Designing a minibinder against a bacterial cupin

Target, a bacterial cupin: MTNEAEAAGRPLPANLSRPWAIMRADDVPEAKAYITMSWVHPTQEETFWVHEHEHEYDEVLAFTGSNPEDPHDLGAEVYLDIEGERHLITTSGSVYIPAGTKHCPLGFNRVDRPFRFLAVAVSGDGHYRPESER

Starting binder: GLYLKVDIDGFTLEIFLFDDDDDDLLLEVYFIFDDDDDEYVYFVSKTKVKKNKYVINQFSDDDIVRVPRKKR

Backbone model:
């Protein structure tokens, strides 16, 4: 398990840990997806993280809060644009993004408690390839 | 189909993504919190999704499941 391997290479907001590649073909040859996890830490400032892009694989995003008494509460307000429409996310949950769907910006209006963010790239070969929008 | 299981100390993610028919996929996502040897506590989302349609699933009370852990 390697915390610094094959991170997306994108600039990170100050309140994020470096993404950890917790599933990838380099570690598990049978893997058909590439999965990263980041901790998102508290901040009172609106934070921009990911630019609009699209890619050739399906993606699943997962958000899990850290409040043991109320695990569905994310402790944050995340913004995520999909097909130009802004969505606000305040609970634990998931997002399915089909291949070819433009999505992001992604960022945080506020983060009051730490939460986990996971990105699952259903790449078919377990490797991550940055977005093709250039 | 796709089956993934990732286990991080105290947290497990399981994802199932299977073809259902020409336009549909079955997506099942489990977030599993293992705080106790006798019991797993998790929430789960089970959704039929269209292959070209995004979905945002937010956690609800119906997503929490408690499962006793069996030993052999």
């Amino acid at each position: 398990m390697t915390n610094e391997a094959e991170a997306a290479g994108r600039p990170l907001p100050a309140n994020l840990s470096r993404p950890w590649a917790i599933m990838r073909a380099d570690d598990v040859p049978e893997a058909k997806a590439y999965i990263t996890m980041s901790w998102v830490h508290p901040t009172q400032e609106e934070t921009f993280w990911v630019h609009e892009h699209e890619h050739e694989y399906d993606e699943v995003l997962a958000f899990t809060g850290s409040n043991p008494e109320d695990p569905h509460d994310l402790g944050a307000e995340v913004y995520l644009d999909i097909e130009g429409e802004r969505h606000l996310i305040t609970t634990s949950g998931s997002v399915y993004i089909p291949a070819g769907t433009k999505h992001c910006p992604l960022g945080f209006n506020r983060v009051d408690r730490p939460f986990r963010f996971l990105a699952v790239a259903v790449s078919g070969d377990g490797h991550y390839r940055p977005e093709s929008e250039r | 189909g796709l089956y993934l299981k990732v286990d991080i100390d105290g947290f497990t993610l399981e994802i199932f993504l299977f073809d259902d028919d020409d336009d549909d996929l079955l997506l099942e996502v489990y977030f599993i919190f293992d705080d106790d040897d006798d019991e797993y506590v998790y929430f789960v989302s089970k959704t039929k999704v269209k292959k070209n349609k995004y979905v945002i699933n937010q956690f609800s009370d119906d997503d929490i499941v408690r499962v006793p852990r069996k030993k052999r």

All structures and binding effects described here come from computer prediction, and none from measurement in a laboratory.

1. Q: What follows from mutating binder Lys53 to Arg, Tyr54 to Glu, Gln58 to Leu and Phe59 to Tyr? Lys53 grazes target Tyr96 and Pro98, Tyr54 packs against Ile82, Glu83 and His87 and hydrogen-bonds to His87, Gln58 hydrogen-bonds to Thr91, and Phe59 rests on Ser92, their backbones paired.

A: The modelled interface deteriorates sharply, leaving no reliable pose. Replacing an aromatic ring with an acid near target Glu83 may contribute, but the mutations cannot be separated. The starting binder remains the parent.

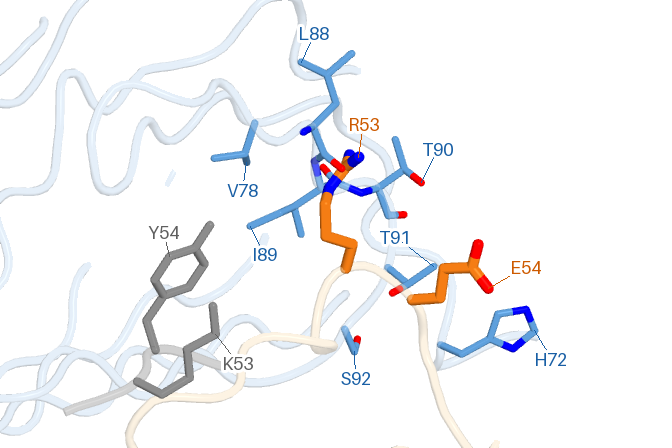
Tyr54 to Glu and Lys53 to Arg, overlaid on the parent's pose with target Leu88 to Ser92; in close-ups, old side chains are gray, new ones orange and target residues blue. The close-ups each come from a single predicted structure, whose polar contacts are dashed; the text follows the consensus of the predictions, so the two can differ.

2. Q: Binder Leu2 leans on target Val122. What does Leu2 to Phe do?

A: It is predicted to be neutral and is not kept. The ring also reaches target Ala33, apparently to little effect.

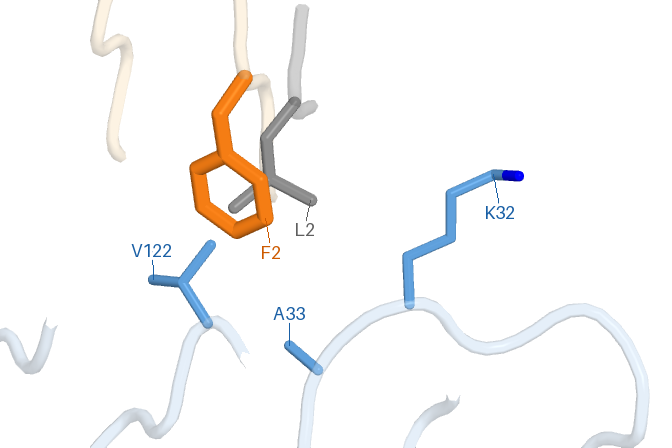
Leu2 to Phe, with target Ala33 and Val122.

3. Q: How do binder Phe11 to Met and Tyr54 to Gln fare? Phe11 lies against target Thr64, Arg116 and Leu118, and Tyr54 against Ile82, Glu83 and His87.

A: The design underperforms in silico, with no dependable pose, and is dropped. Flexible chains may replace the flat rings poorly, though either mutation could be responsible.

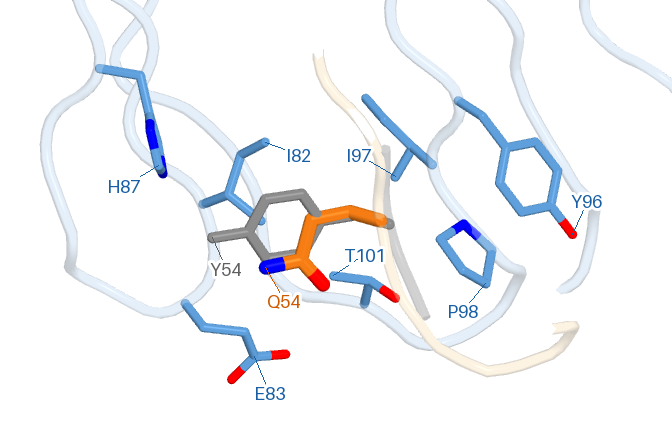
Tyr54 to Gln, with target Ile82, Glu83 and His87.

4. Q: Binder Phe43, in the fourth strand, touches target Ser92. What about Phe43 to Leu?

A: The modelled interface improves greatly, and this becomes the parent. Leu43 meets target Pro71 and His72, while binder Ile15 gains target Val60, Val29 gains Ser94, and Phe31 gains Ser92. The smaller hydrophobic side chain probably lets neighbouring strands settle against the target.

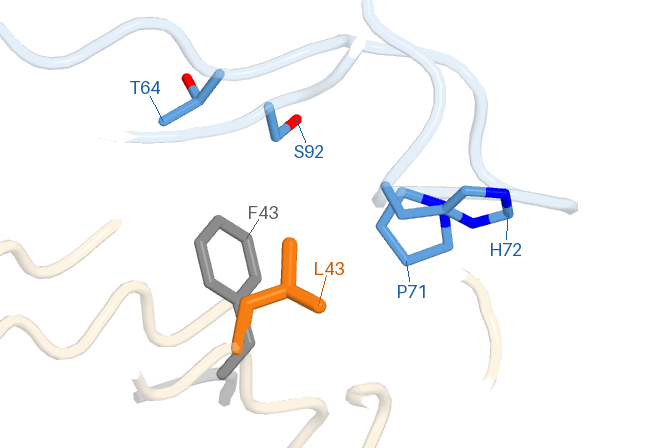
Phe43 to Leu, with target Pro71, His72 and Ser92.

5. Q: Suppose we mutate binder Phe33 to Asn, Leu43 to Ala, Lys53 to Arg and Tyr54 to Leu? Phe33 and Leu43 share target Pro71, and Leu43 also touches His72. Lys53 brushes Tyr96 and Pro98, while Tyr54 holds its patch with hydrogen bonds to Glu85 and His87.

A: This is expected to be a much weaker binder, without a credible pose, so the parent stays. It plausibly loses both hydrophobic cover over target Pro71 and the tyrosine's hydrogen bonds.

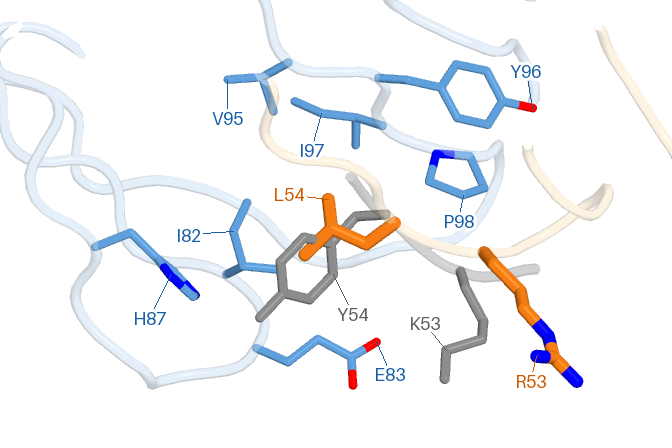
Tyr54 to Leu and Lys53 to Arg, with target Ile82, His87 and Tyr96.

6. Q: Binder Leu2 contacts target Val122, Leu4 contacts Ala33 and Ile35, and Leu25 contacts Tyr96. What comes of Leu2 to Phe, Leu4 to Val and Leu25 to Tyr?

A: The design outperforms in silico and becomes the parent. Phe2 spans target Ala33, Val120 and Val122, Val4 keeps Ile35, and Tyr25 keeps Tyr96. Phe2 alone was neutral earlier, so the gain may come from the other mutations or from the shorter valine making room for the ring.

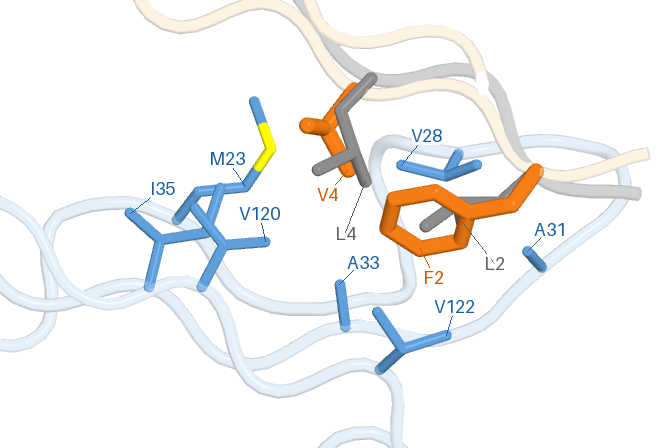
Leu2 to Phe and Leu4 to Val, with target Ala33, Ile35, Val120 and Val122.

7. Q: What happens with binder Ile8 to Gln, Phe11 to Glu and Leu13 to Tyr? Ile8 sits on target Ile22 and Met37, Phe11 on Thr64 and Arg116, and Leu13 on Ala62.

A: The combination is predicted to be strongly deleterious and is discarded. Glu11 forms a salt bridge with target Arg116, but Gln8 retains only Met37, Tyr13 shifts to Arg116, and binder Ile15 loses target Val120. Binder Asp61 also approaches the like-charged target Asp70. The salt bridge seemingly cannot repay the disturbed hydrophobic packing.

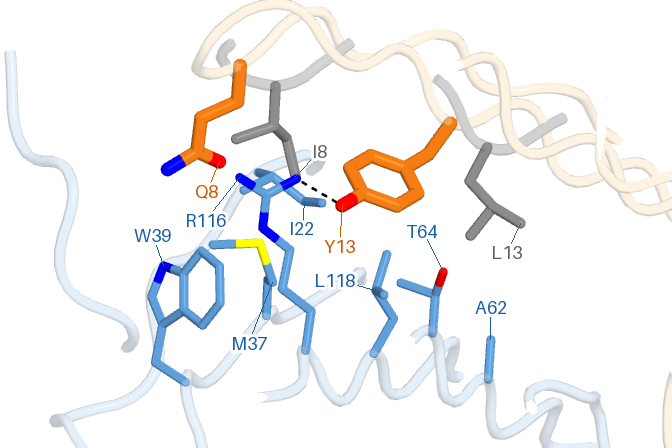
Leu13 to Tyr and Ile8 to Gln, with target Ile22, Met37, Ala62 and Arg116.

8. Q: And binder Ile8 to Tyr, Phe11 to Met, Gln58 to Ser and Ser60 to Gly? Ile8 and Phe11 sit as before, Gln58 touches target Ile89 and hydrogen-bonds to Thr91 and the Thr90 backbone, and Ser60 skims His72.

A: The modelled interface deteriorates, so the parent stands. Tyr8 loses target Ile22, Met11 trades Thr64 for Leu118, and Ser58 keeps only its Thr91 bond. Binder Phe31 and Phe33 also change partners, suggesting that the sheet sits differently.

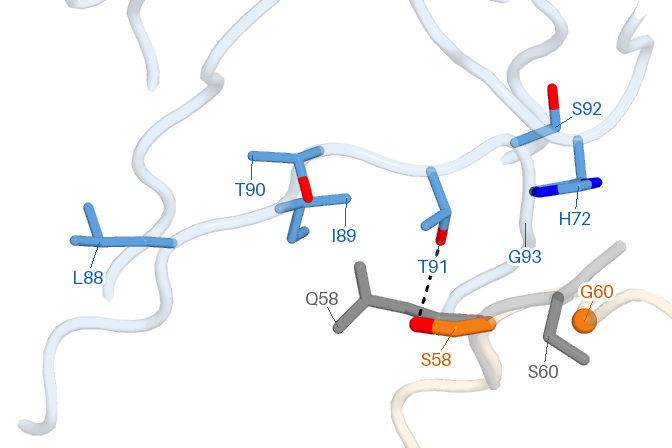
Gln58 to Ser and Ser60 to Gly, with target His72, Ile89, Thr90 and Thr91.

9. Q: Binder Asn57 pairs its backbone with target Ser94. How does Asn57 to His compare?

A: It performs about equally in silico and is not adopted. The pairing survives, probably because it uses only main-chain atoms.

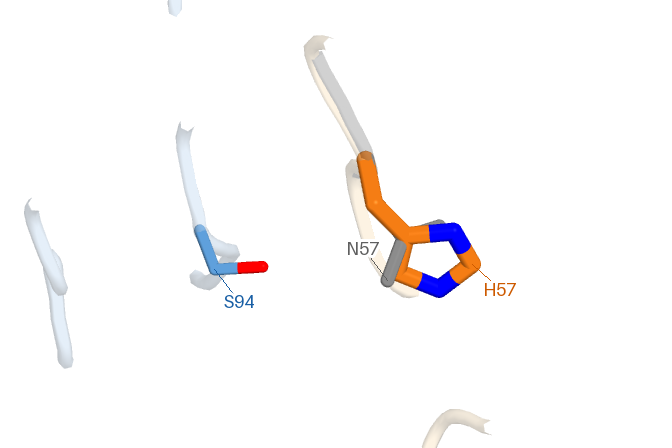
Asn57 to His, with target Ser94.

10. Q: Binder Lys5 scarcely reaches target Met23, while Phe11 packs against Thr64 and Arg116. What do Lys5 to Gln and Phe11 to Arg bring?

A: A far weaker binder is expected, and the parent is retained. Gln5 makes no lasting contact, and Arg11 lies against target Arg116. Repulsion between these positive charges is a likely cause, though it is not isolated.

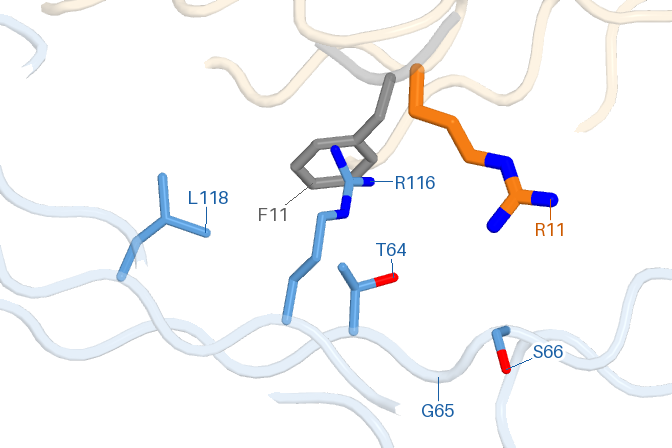
Phe11 to Arg, with target Thr64 and Arg116.

11. Q: What if binder Phe31 goes to Asn, Leu43 to Met and Gln58 to Phe? Phe31 covers target Ala62, Thr64, Ser92 and Gly93, Leu43 touches Pro71, and Gln58 bonds to Thr90 and Thr91.

A: The design underperforms badly in silico, yields no trustworthy pose and is dropped. Asparagine probably cannot fill the central ring's space, and Phe58 has no side-chain hydrogen bonds to offer.

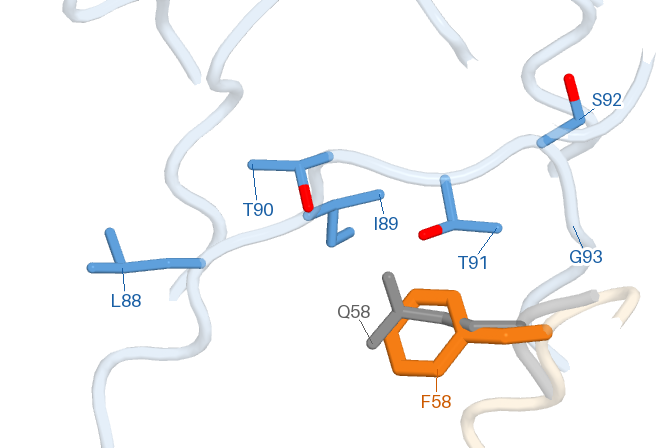
Gln58 to Phe, with target Ile89, Thr90 and Thr91.

12. Q: Binder Phe11 rests on target Thr64 and Arg116, and Asp61 on His72. What results from Phe11 to Gly and Asp61 to Lys?

A: Together they are predicted to be beneficial, giving a new parent. Gly11 has no stable contact, but binder Ile8 now packs against target Arg116 and Leu118 and makes a backbone hydrogen bond to Arg116. Lys61 keeps His72, and its charge may suit the nearby target Asp70. Neither mutation can claim the gain alone.

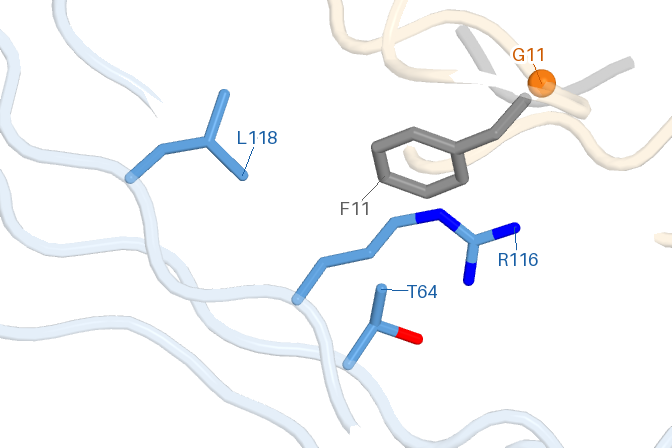
Phe11 to Gly, with target Thr64, Arg116 and Leu118.

13. Q: Where do binder Ser45 to Asn, Phe59 to His, Ser60 to Gln and Lys61 to Gly lead? Ser45 grazes target Ser94, Phe59 packs against His72, Ser92 and Gly93, Ser60 brushes His72, and Lys61 lies on it.

A: The predicted effect is deleterious, and the parent stays. His59 keeps its backbone pairing with target Ser92 but loses His72 and Gly93, Asn45 has no steady partner, and Gln60 and Gly61 only skim His72. Thinner packing around that histidine may explain the decline.

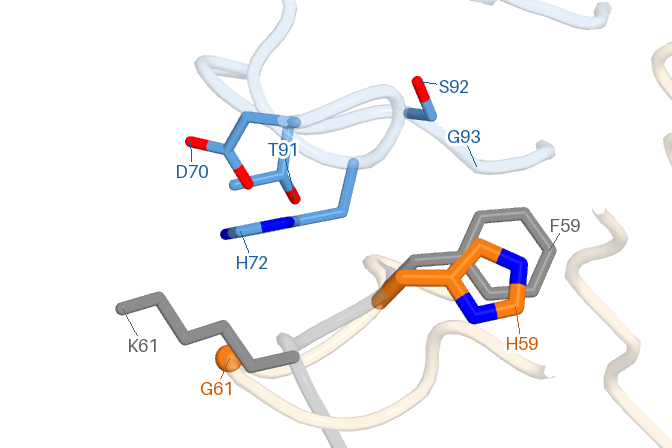
Phe59 to His and Lys61 to Gly, with target His72, Ser92 and Gly93.

14. Q: How do binder Gly11 to Phe, Phe33 to Tyr, Val55 to Phe and Asn57 to His perform? Gly11 lacks a steady contact, Phe33 touches target Thr64, and Val55 and Asn57 pair their backbones with Tyr96 and Ser94.

A: The design is expected to be a stronger binder and becomes the parent. Phe11 regains target Thr64 and Arg116 as binder Ile8 gives up its newer contacts, and both backbone pairings persist. Tyr33 packs against target Pro71 and hydrogen-bonds to the Gly65 backbone. That added hydroxyl may help, although credit cannot be assigned.

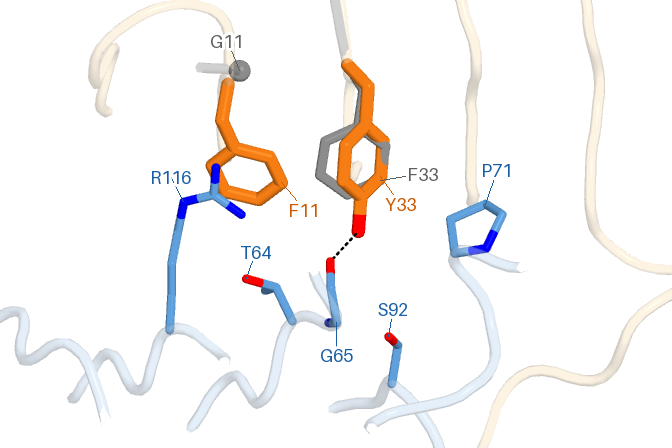
Phe33 to Tyr and Gly11 to Phe, with target Thr64, Gly65, Pro71 and Arg116.

15. Q: Binder Leu13 contacts target Ala62 and Leu118, Lys50 grazes Tyr96, and Phe59 fits against Ser92 and Gly93. What of Leu13 to Tyr, Lys50 to Glu and Phe59 to Tyr?

A: The modelled interface deteriorates severely, no convincing pose emerges, and the parent remains. Each tyrosine has appeared in an earlier underperforming design, hinting that these sites lack room for it.

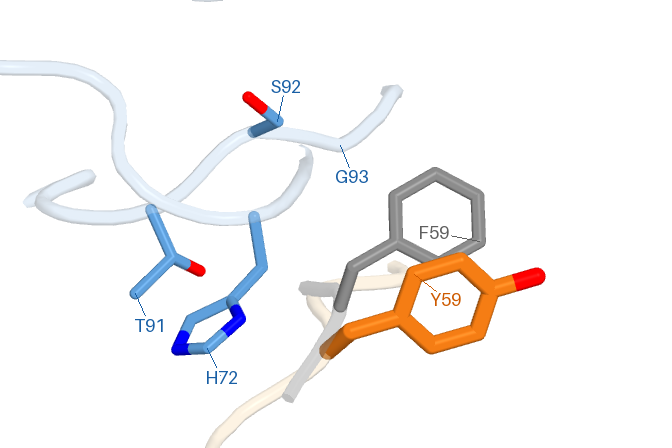
Phe59 to Tyr, with target Ser92 and Gly93.

16. Q: Binder His57 pairs through its backbone with target Ser94. What does His57 to Phe do?

A: The prediction is neutral, so histidine stays. The pairing is again intact, suggesting that this side chain matters little.

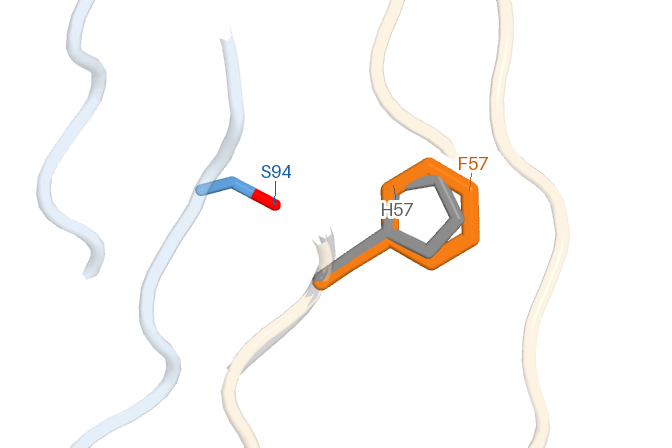
His57 to Phe, with target Ser94.

17. Q: Binder Leu13 lies on target Ala62 and Leu118, and Ile15 on Val60 and Val120. What follows from Leu13 to Ile and Ile15 to Ala?

A: The design falls far short of the parent in silico, has no reliable pose and is discarded. Alanine probably leaves a gap over the target's valines, and isoleucine's different branching may add to the misfit.

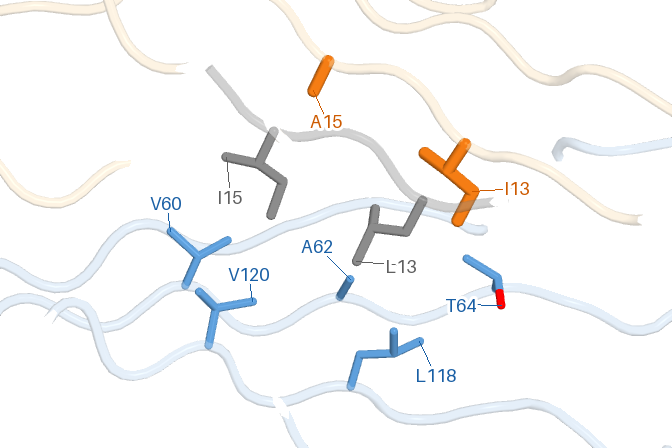
Leu13 to Ile and Ile15 to Ala, with target Val60, Ala62, Leu118 and Val120.

18. Q: Binder Phe2 covers target Val120 and Val122. How about Phe2 to Asp?

A: Predicted binding is essentially unchanged, and Phe2 is kept. Asp2 hydrogen-bonds to the backbone of target Ser123, while binder Val4 picks up target Val120. These contacts may offset the lost ring.

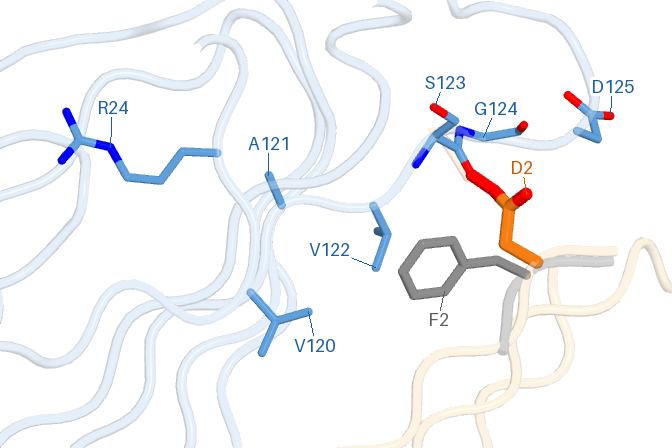
Phe2 to Asp, with target Val120, Val122 and Ser123.

19. Q: What do binder Phe11 to Leu, Ile15 to Phe, Lys50 to Glu and Tyr54 to Phe produce? Phe11 touches target Thr64 and Arg116, Ile15 touches Val60 and Val120, Lys50 brushes Tyr96, and Tyr54 hydrogen-bonds to Glu85 and His87.

A: They are predicted to be highly deleterious, and the parent stands. Leu11 and Glu50 keep their partners, and Phe54 still packs but loses its hydrogen bonds. Phe15 reaches target Ala62, which binder Leu13 loses. The missing hydroxyl and crowding at position 15 are both plausible causes.

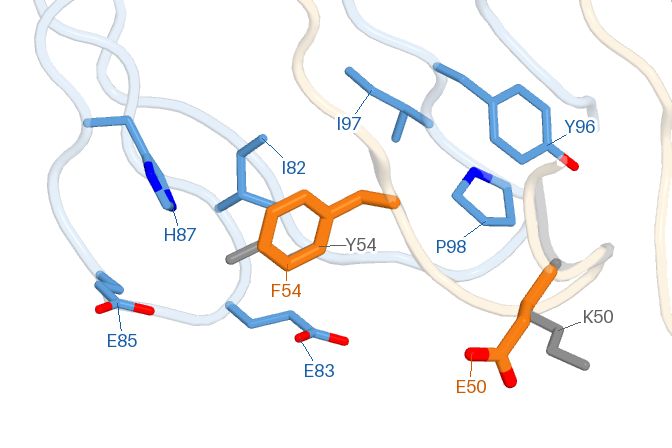
Tyr54 to Phe and Lys50 to Glu, with target Glu85, His87 and Tyr96.

Design 14 is the best overall, with a confidently modelled interface that far outperforms the starting binder in silico.

Its sequence is: GFYVKVDIDGFTLEIFLFDDDDDDYLLEVYFIYDDDDDEYVYLVSKTKVKKNKYFIHQFSKDDIVRVPRKKR

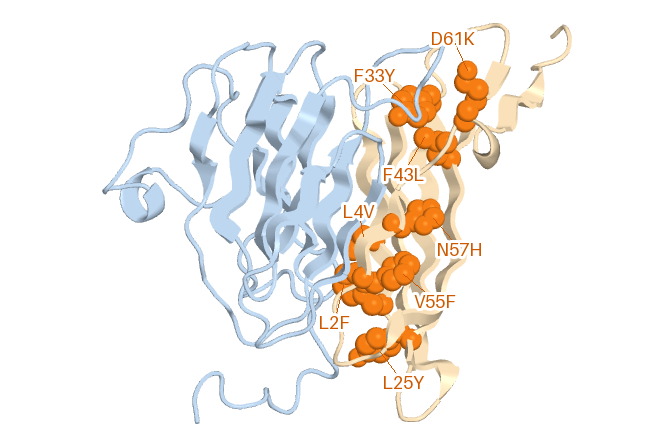
The final complex, with the target pale blue, the binder pale orange and side chains that differ from the start as orange spheres.

What does this target want? The predictions favor a binder sheet with well-fitted hydrophobic side chains: Val4, Val6 and Ile8 against target Ile22, Ile35 and Met37, Leu13 and Ile15 against Val60, Ala62, Leu118 and Val120, and Phe31 across Ala62, Thr64, Ser92 and Gly93. Near target Pro71 they favor Tyr33 and, most clearly, leucine over phenylalanine at binder position 43.

They also favor backbone pairing of binder residues 55, 57 and 59 with target Tyr96, Ser94 and Ser92. Alongside it, binder Tyr54 offers a ring and hydroxyl to target Glu85 and His87, Gln58 bonds to Thr91, Phe59 packs against Gly93, and Lys61 against His72. Binder positions 2 and 57 appear tolerant, and position 11 can hold phenylalanine or glycine.

The predictions argue against a charge at binder position 11, reshaping positions 13 and 15, small polar residues at 31, and replacing Tyr54 or Phe59, though each of these warnings rests on mutations made in combination.